Client: The target is ferrous iron transport protein A from Alphaproteobacteria: MKLHELLPGRVARVRGVDPASTELEAKLREVGFSEGDEVEMLTRGPFGGRTLAVRLNRTIIALRAPEAALVEVEPV
The starting nanobody is: QVQLVESGGGLVQAGDSLTLSCAASGRTFSIGAMGWFRQHPGKEREFVASIIFDDGSTYYADSVKGRFTISRDDVKNMVYLQMNSLKPEDTAVYYCAANDVGIVTARPGSWDYWGQGTQVTVSS

Predicted complex (target, then binder):
């Protein structure tokens, strides 16, 4: 499933980052999206979840839904 | 291809307020998020506040919640940091930062563009 599909309060494990945009993939990996890491969905932004806040590696990361859709995850 | 210029720093007393400004120029249409970091003497830069341009969502470090407010003037490509109830612990060089992808993170290395910084000194 994609990261943006994860419901608030759920935890998933990163399976990969979509390589369709090399630059965007590199940025997502730089902020900490690595295969095997756990990500927790915390909350969505005010406009129907166009922005997501997640916990990754003990830090909070916020990103837009289109960028989150590039992160493949597996529910734990 | 994006330049950031901070202004508004200075010397103030504990309990005072101060507003920092960050002007963005260049290819500003590509900016997805802007924010503020600060660097205390002898320490690494730490996250202060940020705004995602897509939906205006704001994020704050716990140490500044309730005292600092980030806001945006998208017509002027300006981001502001209103700092209230300043403490000596807020003394730092404040940096404006931006990235193209609209990601907020506390990791300075994940931000694409940086200003040169503005000094804020809060005396007790």
């Amino acid at each position: 499933m994609k990261l943006h599909e994860l419901l608030p309060g759920r935890v998933a494990r990163v399976r990969g980052v979509d390589p369709a945009s090399t630059e965007l993939e590199a940025k997502l990996r730089e902020v900490g999206f690595s295969e095997g890491d756990e990500v927790e969905m915390l909350t969505r932004g005010p406009f129907g979840g166009r922005t997501l806040a997640v916990r990754l590696n003990r830090t909070i990361i916020a990103l837009r839904a289109p960028e989150a859709a590039l992160v493949e995850v597996e529910p734990v | 291809q994006v330049q950031l210029v901070e202004s508004g720093g200075g010397l103030v007393q504990a309990g005072d307020s101060l507003t920092l400004s960050c002007a963005a120029s260049g290819r500003t249409f590509s900016i997805g998020a802007m924010g503020w970091f600060r660097q205390h003497p002898g320490k690494e830069r730490e996250f202060v506040a940020s705004i995602i341009f897509d939906d205006g969502s704001t994020y704050y470090a716990d140490s500044v919640k309730g005292r600092f407010t980030i806001s945006r003037d998208d017509v002027k490509n300006m981001v502001y940091l209103q700092m209230n109830s300043l403490k000596p612990e807020d003394t730092a060089v404040y940096y404006c930062a931006a990235n193209d992808v609209g990601i907020v993170t506390a990791r300075p290395g994940s931000w694409d563009y940086w200003g040169q910084g503005t000094q804020v000194t809060v005396s007790s």

Consultant: Every structure and every effect on binding here comes from computation, not from measurement.

Client: Numbering each chain sequentially, the first design makes replacements D55V and T105M in the nanobody. Asp55, in CDR2, touches the target's Phe47 and hydrogen-bonds to Thr51. Thr105, in CDR3, grazes Val31, Ile60 and Ile61.

Consultant: The pair is predicted to impair binding, so the starting nanobody remains the working design. No reliable pose emerges. Valine cannot make aspartate's hydrogen bond, though the longer methionine could also be responsible.

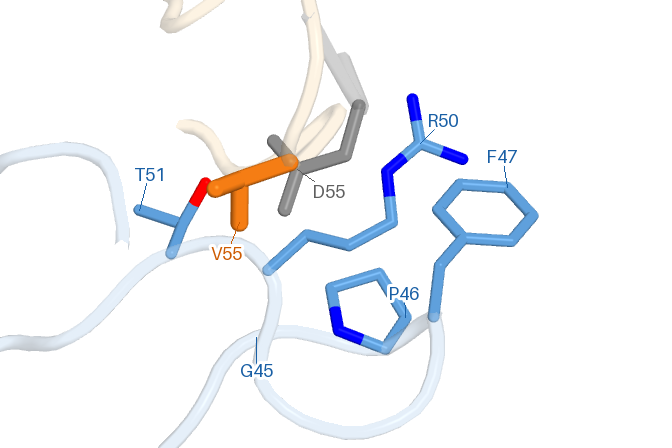
D55V overlaid on the earlier pose near Phe47, Arg50 and Thr51, with the old side chain gray, the new one orange and target residues blue. These views use one predicted model apiece and draw its polar contacts as dashes; the text follows the consensus of the predictions, so the two can differ.

Client: What about D54A with S110D? Asp54 forms a salt bridge and a backbone hydrogen bond with the target's Arg50 and touches Arg64. Ser110's backbone bonds to the target's Lys27.

Consultant: The modelled interaction gets weaker, and its geometry is uncertain. Alanine removes a charge suited to those arginines, while Asp110 may be repelled by the target's nearby Glu30.

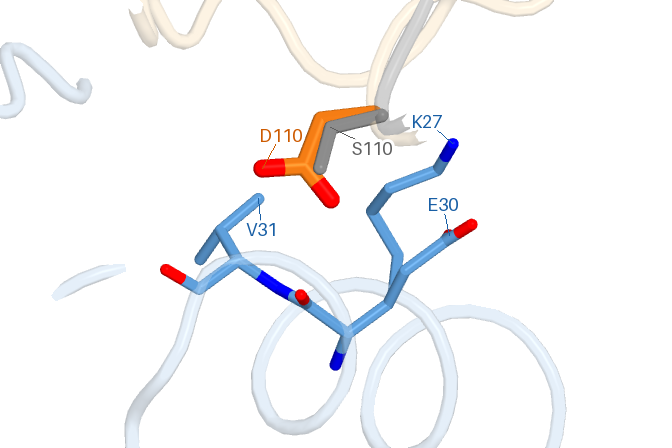
S110D overlaid on the earlier pose beside Lys27, Glu30 and Val31.

Client: And S57G alone? Ser57 only brushes the target's Gly45, Pro46 and Thr51.

Consultant: That is predicted to impair binding, with no dependable pose. Such light contacts hardly explain it; glycine may make CDR2 too flexible.

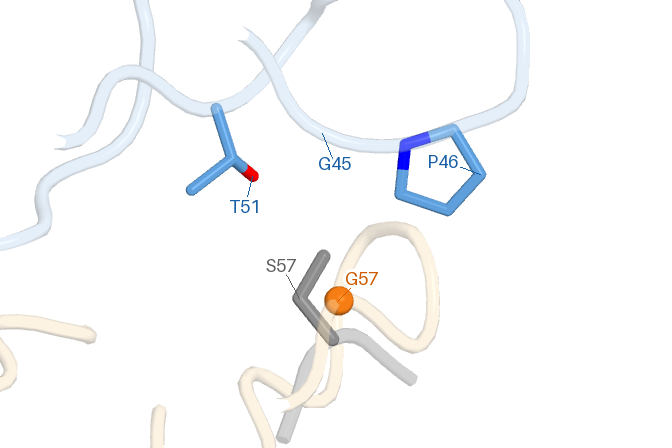
S57G near Gly45, Pro46 and Thr51.

Client: Next come R107E and S110Y in CDR3. Arg107 skims the target's Glu30, Val31 and Gly32, and Ser110 has its backbone bond to Lys27.

Consultant: Together they weaken the modelled interaction, and the nanobody's placement is unclear. Possibly the reversed charge is unwelcome near Glu30, or tyrosine is too bulky.

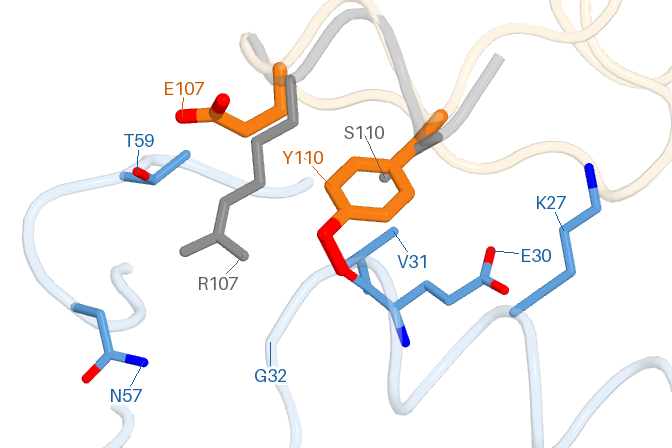
S110Y and R107E with Lys27, Glu30, Val31 and Thr59.

Client: How do V101F and G102P fare? Val101 rests against the target's Leu24 and Lys27, while Gly102 hardly reaches Ala62, Leu63 and Arg64.

Consultant: They are predicted to improve binding greatly, and this becomes the working design. Phe101 covers Glu23 as well as Leu24 and Lys27, and Pro102 lies against Arg64 and Glu67. The nanobody's Ser110 gains contact with Val31 and a hydrogen bond to Glu30's backbone. The larger ring probably buries more helix surface while proline stiffens the loop, but their shares cannot be separated.

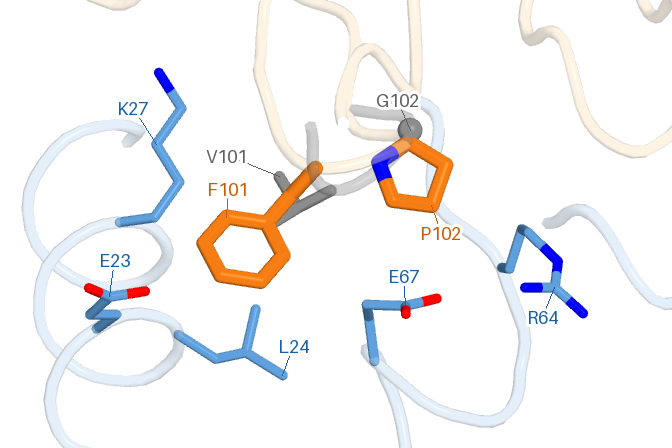
V101F and G102P against Glu23, Leu24, Lys27, Arg64 and Glu67.

Client: From there, take P102V, I103L and R107V. Pro102 meets the target's Arg64 and Glu67, Ile103 touches Val31, and Arg107 now lies against Thr59 and hydrogen-bonds to it.

Consultant: The modelled interaction gets much weaker, leaving no trustworthy pose. Losing proline's rigidity, reshaping the side chain at 103 or removing arginine's hydrogen bond could each contribute.

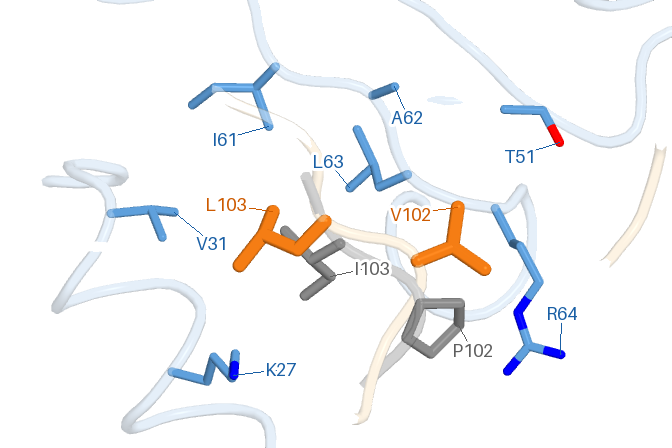
I103L and P102V near Val31, Ala62, Leu63 and Arg64.

Client: Suppose the replacements are D55N, P102Y and A106V. Asp55 bonds to the target's Thr51, Pro102 sits against Arg64 and Glu67, and Ala106 grazes Thr59 and Ile60.

Consultant: This set is predicted to impair binding severely, and the pose is unresolved. Both designs that remove Pro102 fare badly, which suggests its ring matters, although each carries other replacements.

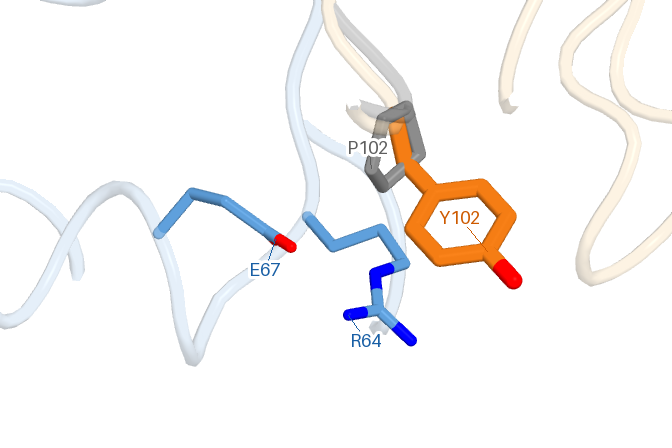
P102Y beside Arg64 and Glu67.

Client: What happens with D55Y, Y59F and F101Y? Asp55 has its bond to the target's Thr51, Tyr59 touches Ala62, and Phe101 covers Glu23, Leu24 and Lys27.

Consultant: The modelled interaction gets weaker. Phe59 and Tyr101 keep the old contacts, and Tyr101 adds a hydrogen bond to Leu24's backbone. Tyr55 leans on Arg50 and Arg64, leaving the nanobody's Ser57 to bond with Thr51, while Ser110 loses its bond to Glu30. That loss, or giving up an acid near the arginines, may outweigh the gains.

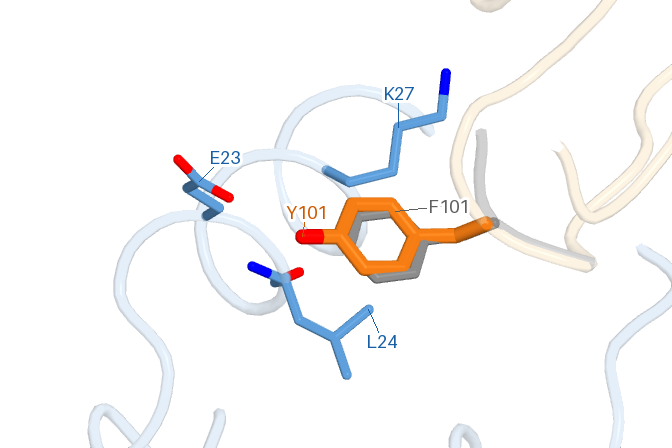
F101Y with Glu23, Leu24 and Lys27.

Client: Now Y59R, D100R and V104T. Tyr59 touches the target's Ala62, and Asp100 has no steady partner. Val104 also touches Ala62, with a hydrogen bond between their backbones.

Consultant: These are predicted to improve binding, and all three enter the working design. Arg100 forms a salt bridge with Glu23, Arg59 lies against Ile60, and Thr104 keeps the backbone bond. The nanobody's Ser57 also settles against Thr51 and bonds to it. Swapping an acid for a base near Glu23 is an appealing explanation, but it is not isolated.

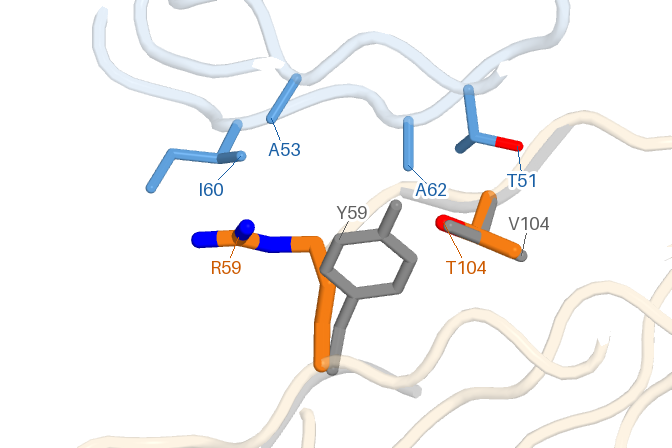
V104T and Y59R near Thr51, Ile60 and Ala62.

Client: What of D54L and D112S? Asp54 now makes its salt bridge with the target's Arg64. Asp112 pairs with Lys27 but also sits near the like-charged Glu30.

Consultant: Predicted binding is greatly impaired, and no convincing pose remains. Giving up both salt bridges probably costs more than easing the repulsion from Glu30 returns.

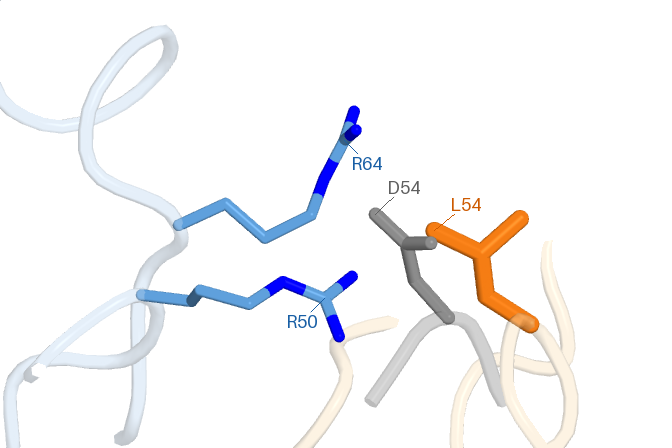
D54L beside Arg50 and Arg64.

Client: Consider N99Y, F101I and A106T. Asn99 touches and hydrogen-bonds to the target's Lys27, Phe101 spans Glu23, Leu24 and Lys27, and Ala106 brushes Thr59 and Ile60.

Consultant: The modelled interaction comes out weaker. Tyr99 bonds to Glu30 and Lys27's backbone and reaches Val31, while Thr106 bonds to Ile60's backbone. However, Ile101 misses Glu23, and the nanobody's Ser110 loses its bond to Lys27. New hydrogen bonds apparently need not repay a disturbed fit along the helix.

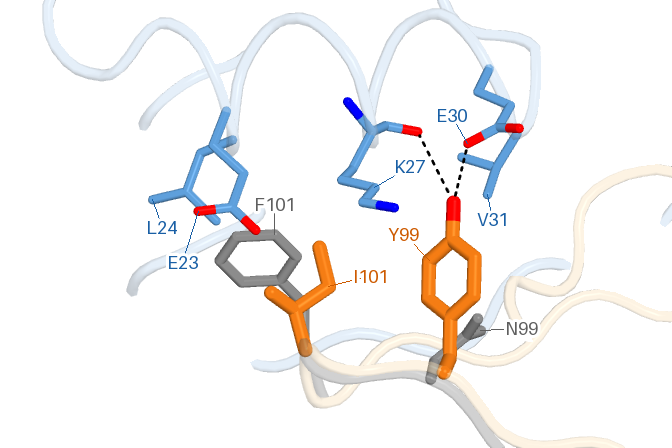
F101I and N99Y along Glu23, Leu24, Lys27, Glu30 and Val31.

Client: And A106P with S110D? Ala106 lightly meets the target's Thr59 and Ile60. Ser110 bonds to Lys27 and to Glu30's backbone, and touches Val31.

Consultant: They are predicted to impair binding sharply, with the pose left in doubt. Aspartate again brings negative charge toward Glu30, and proline may distort the loop beside the target's strand. Either could be responsible.

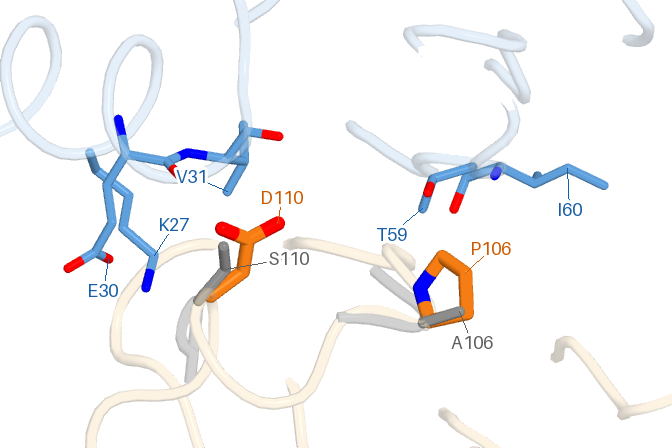
S110D and A106P overlaid on the earlier pose near Lys27, Glu30, Val31, Thr59 and Ile60.

Client: Another design combines S57D, F101I and I103T. Ser57 touches and bonds to the target's Thr51, Phe101 covers Glu23, Leu24 and Lys27, and Ile103 nestles among Leu28, Val31 and Leu63.

Consultant: The modelled interaction gets far weaker. Asp57 touches Thr51 without the hydrogen bond, Ile101 again misses Glu23, and Thr103 loses Leu28. A smaller, polar side chain probably suits that hydrophobic patch poorly, though all three replacements give something up.

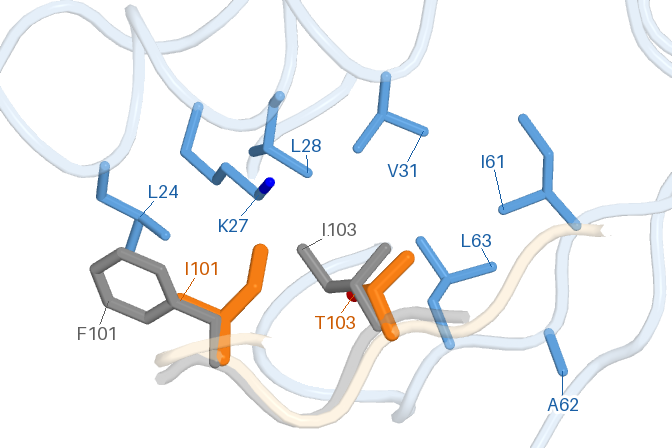
I103T and F101I with Leu24, Lys27, Leu28, Val31 and Leu63.

Client: What about I103V by itself, at that same patch of the target's Leu28, Val31 and Leu63?

Consultant: It is predicted to impair binding. Valine keeps Val31 and Leu63 but falls short of Leu28. Elsewhere, the nanobody's Ser57 loses its bond to Thr51, and Asn99 fits less closely against Lys27. Since valine is also hydrophobic, isoleucine's extra reach seems to matter.

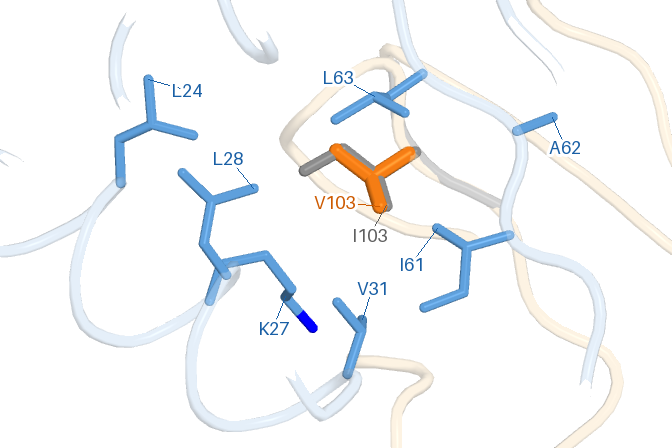
I103V among Leu28, Val31 and Leu63.

Client: And T104S? Thr104's backbone bonds to that of the target's Ala62.

Consultant: Here the modelled interaction weakens. The backbone bond survives, but the nanobody's Ile52 loses contact with Ala62, and Ile103 with Leu63. Threonine's branched side chain favors an extended backbone and may hold these neighbors in place.

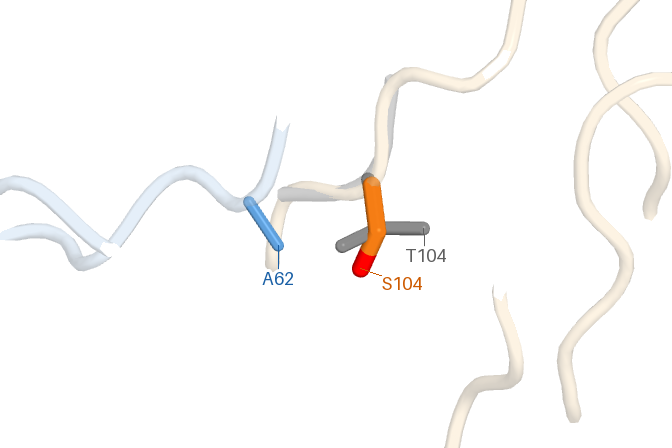
T104S beside Ala62.

Client: How about R59V and F101M? Arg59 rests on the target's Ile60, and Phe101 on Glu23, Leu24 and Lys27.

Consultant: Predicted binding is essentially unchanged, so the working design stays. Both new residues keep those contacts, and the nanobody's Thr104 and Ala106 gain bonds to the backbones of Ala62 and Ile60. Methionine reaches Glu23 where isoleucine does not, suggesting that length matters more than aromaticity at 101.

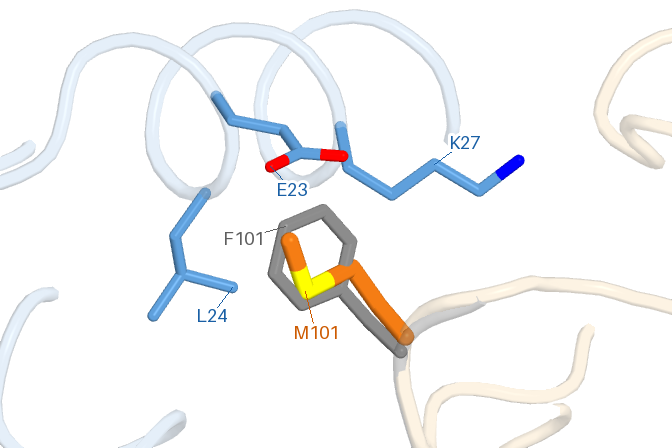
F101M against Glu23, Leu24 and Lys27.

Client: Then A106D, where alanine only grazes the target's Thr59 and Ile60?

Consultant: The modelled interaction gets stronger, and Asp106 joins the working design. It lies against Ile60 and hydrogen-bonds to that residue's backbone through both its own backbone and its side chain. The nanobody's Thr105 gains contact with Val31, and Ser110 with Glu30. Aspartate probably secures the loop to the strand's edge. Threonine makes similar bonds here, but its accompanying replacements may mask any benefit.

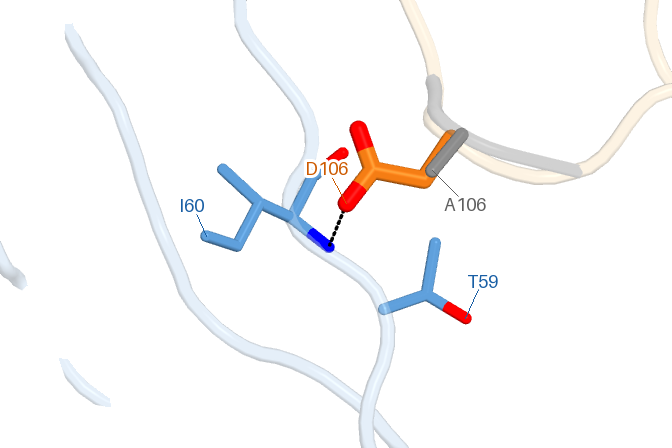
A106D beside Thr59 and Ile60.

Client: What does R59I do, with Arg59 still against the target's Ile60?

Consultant: The modelled interaction stays about the same, so arginine is kept. Ile59 touches both Ile60 and Ala62, but the nanobody's Ile103 loses Leu63 and Thr105 loses Val31, perhaps offsetting the gain. As with valine, a positive charge seems unnecessary here.

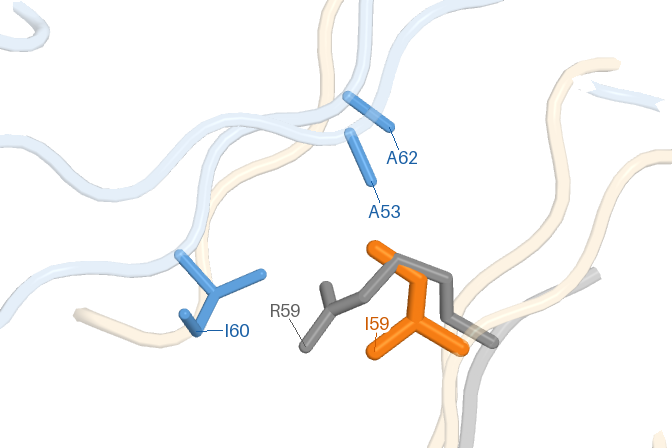
R59I near Ala53, Ile60 and Ala62.

Client: Which design is best overall?

Consultant: The one carrying Y59R, D100R, V101F, G102P, V104T and A106D. It is predicted to bind far better than the start, and its modelled interface is well defined.
Its sequence is: QVQLVESGGGLVQAGDSLTLSCAASGRTFSIGAMGWFRQHPGKEREFVASIIFDDGSTRYADSVKGRFTISRDDVKNMVYLQMNSLKPEDTAVYYCAANRFPITTDRPGSWDYWGQGTQVTVSS

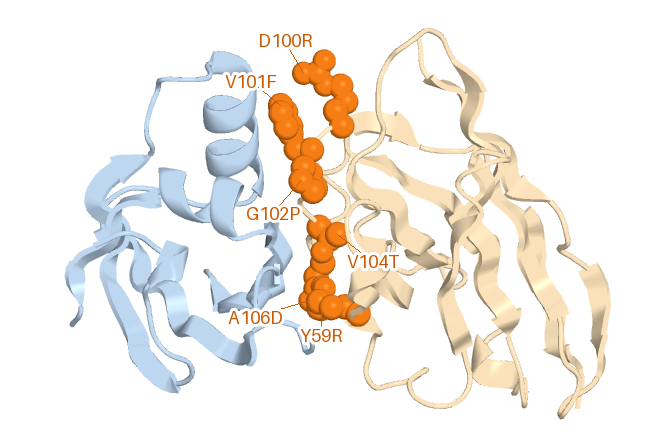
The whole final complex, with the target pale blue, the nanobody pale orange and side chains that differ from the start as orange spheres.

Client: So what does this target want from a binder?

Consultant: The predictions favor a CDR3 that bridges the target's helix and strand. That means a long hydrophobic side chain at 101 over Glu23, Leu24 and Lys27, proline at 102, and isoleucine at 103 reaching Leu28, Val31 and Leu63. Along the strand, they favor a branched residue at 104, its backbone paired with Ala62, and aspartate at 106 bonding to Ile60.

Around that core, they favor complementary charges: the nanobody's Arg100 with Glu23, Asp112 with Lys27 and Asp54 with Arg64. Small polar residues suit 55 and 57 beside the target's Thr51, and 110 beside Glu30, while 59 accepts arginine or a branched hydrophobic residue.

The predictions argue against shortening 103 or 104 and against glycine at 57. Less certainly, because those replacements come in combinations, they argue against removing Pro102, stripping the paired acids, or putting an acid or a bulky ring at 110.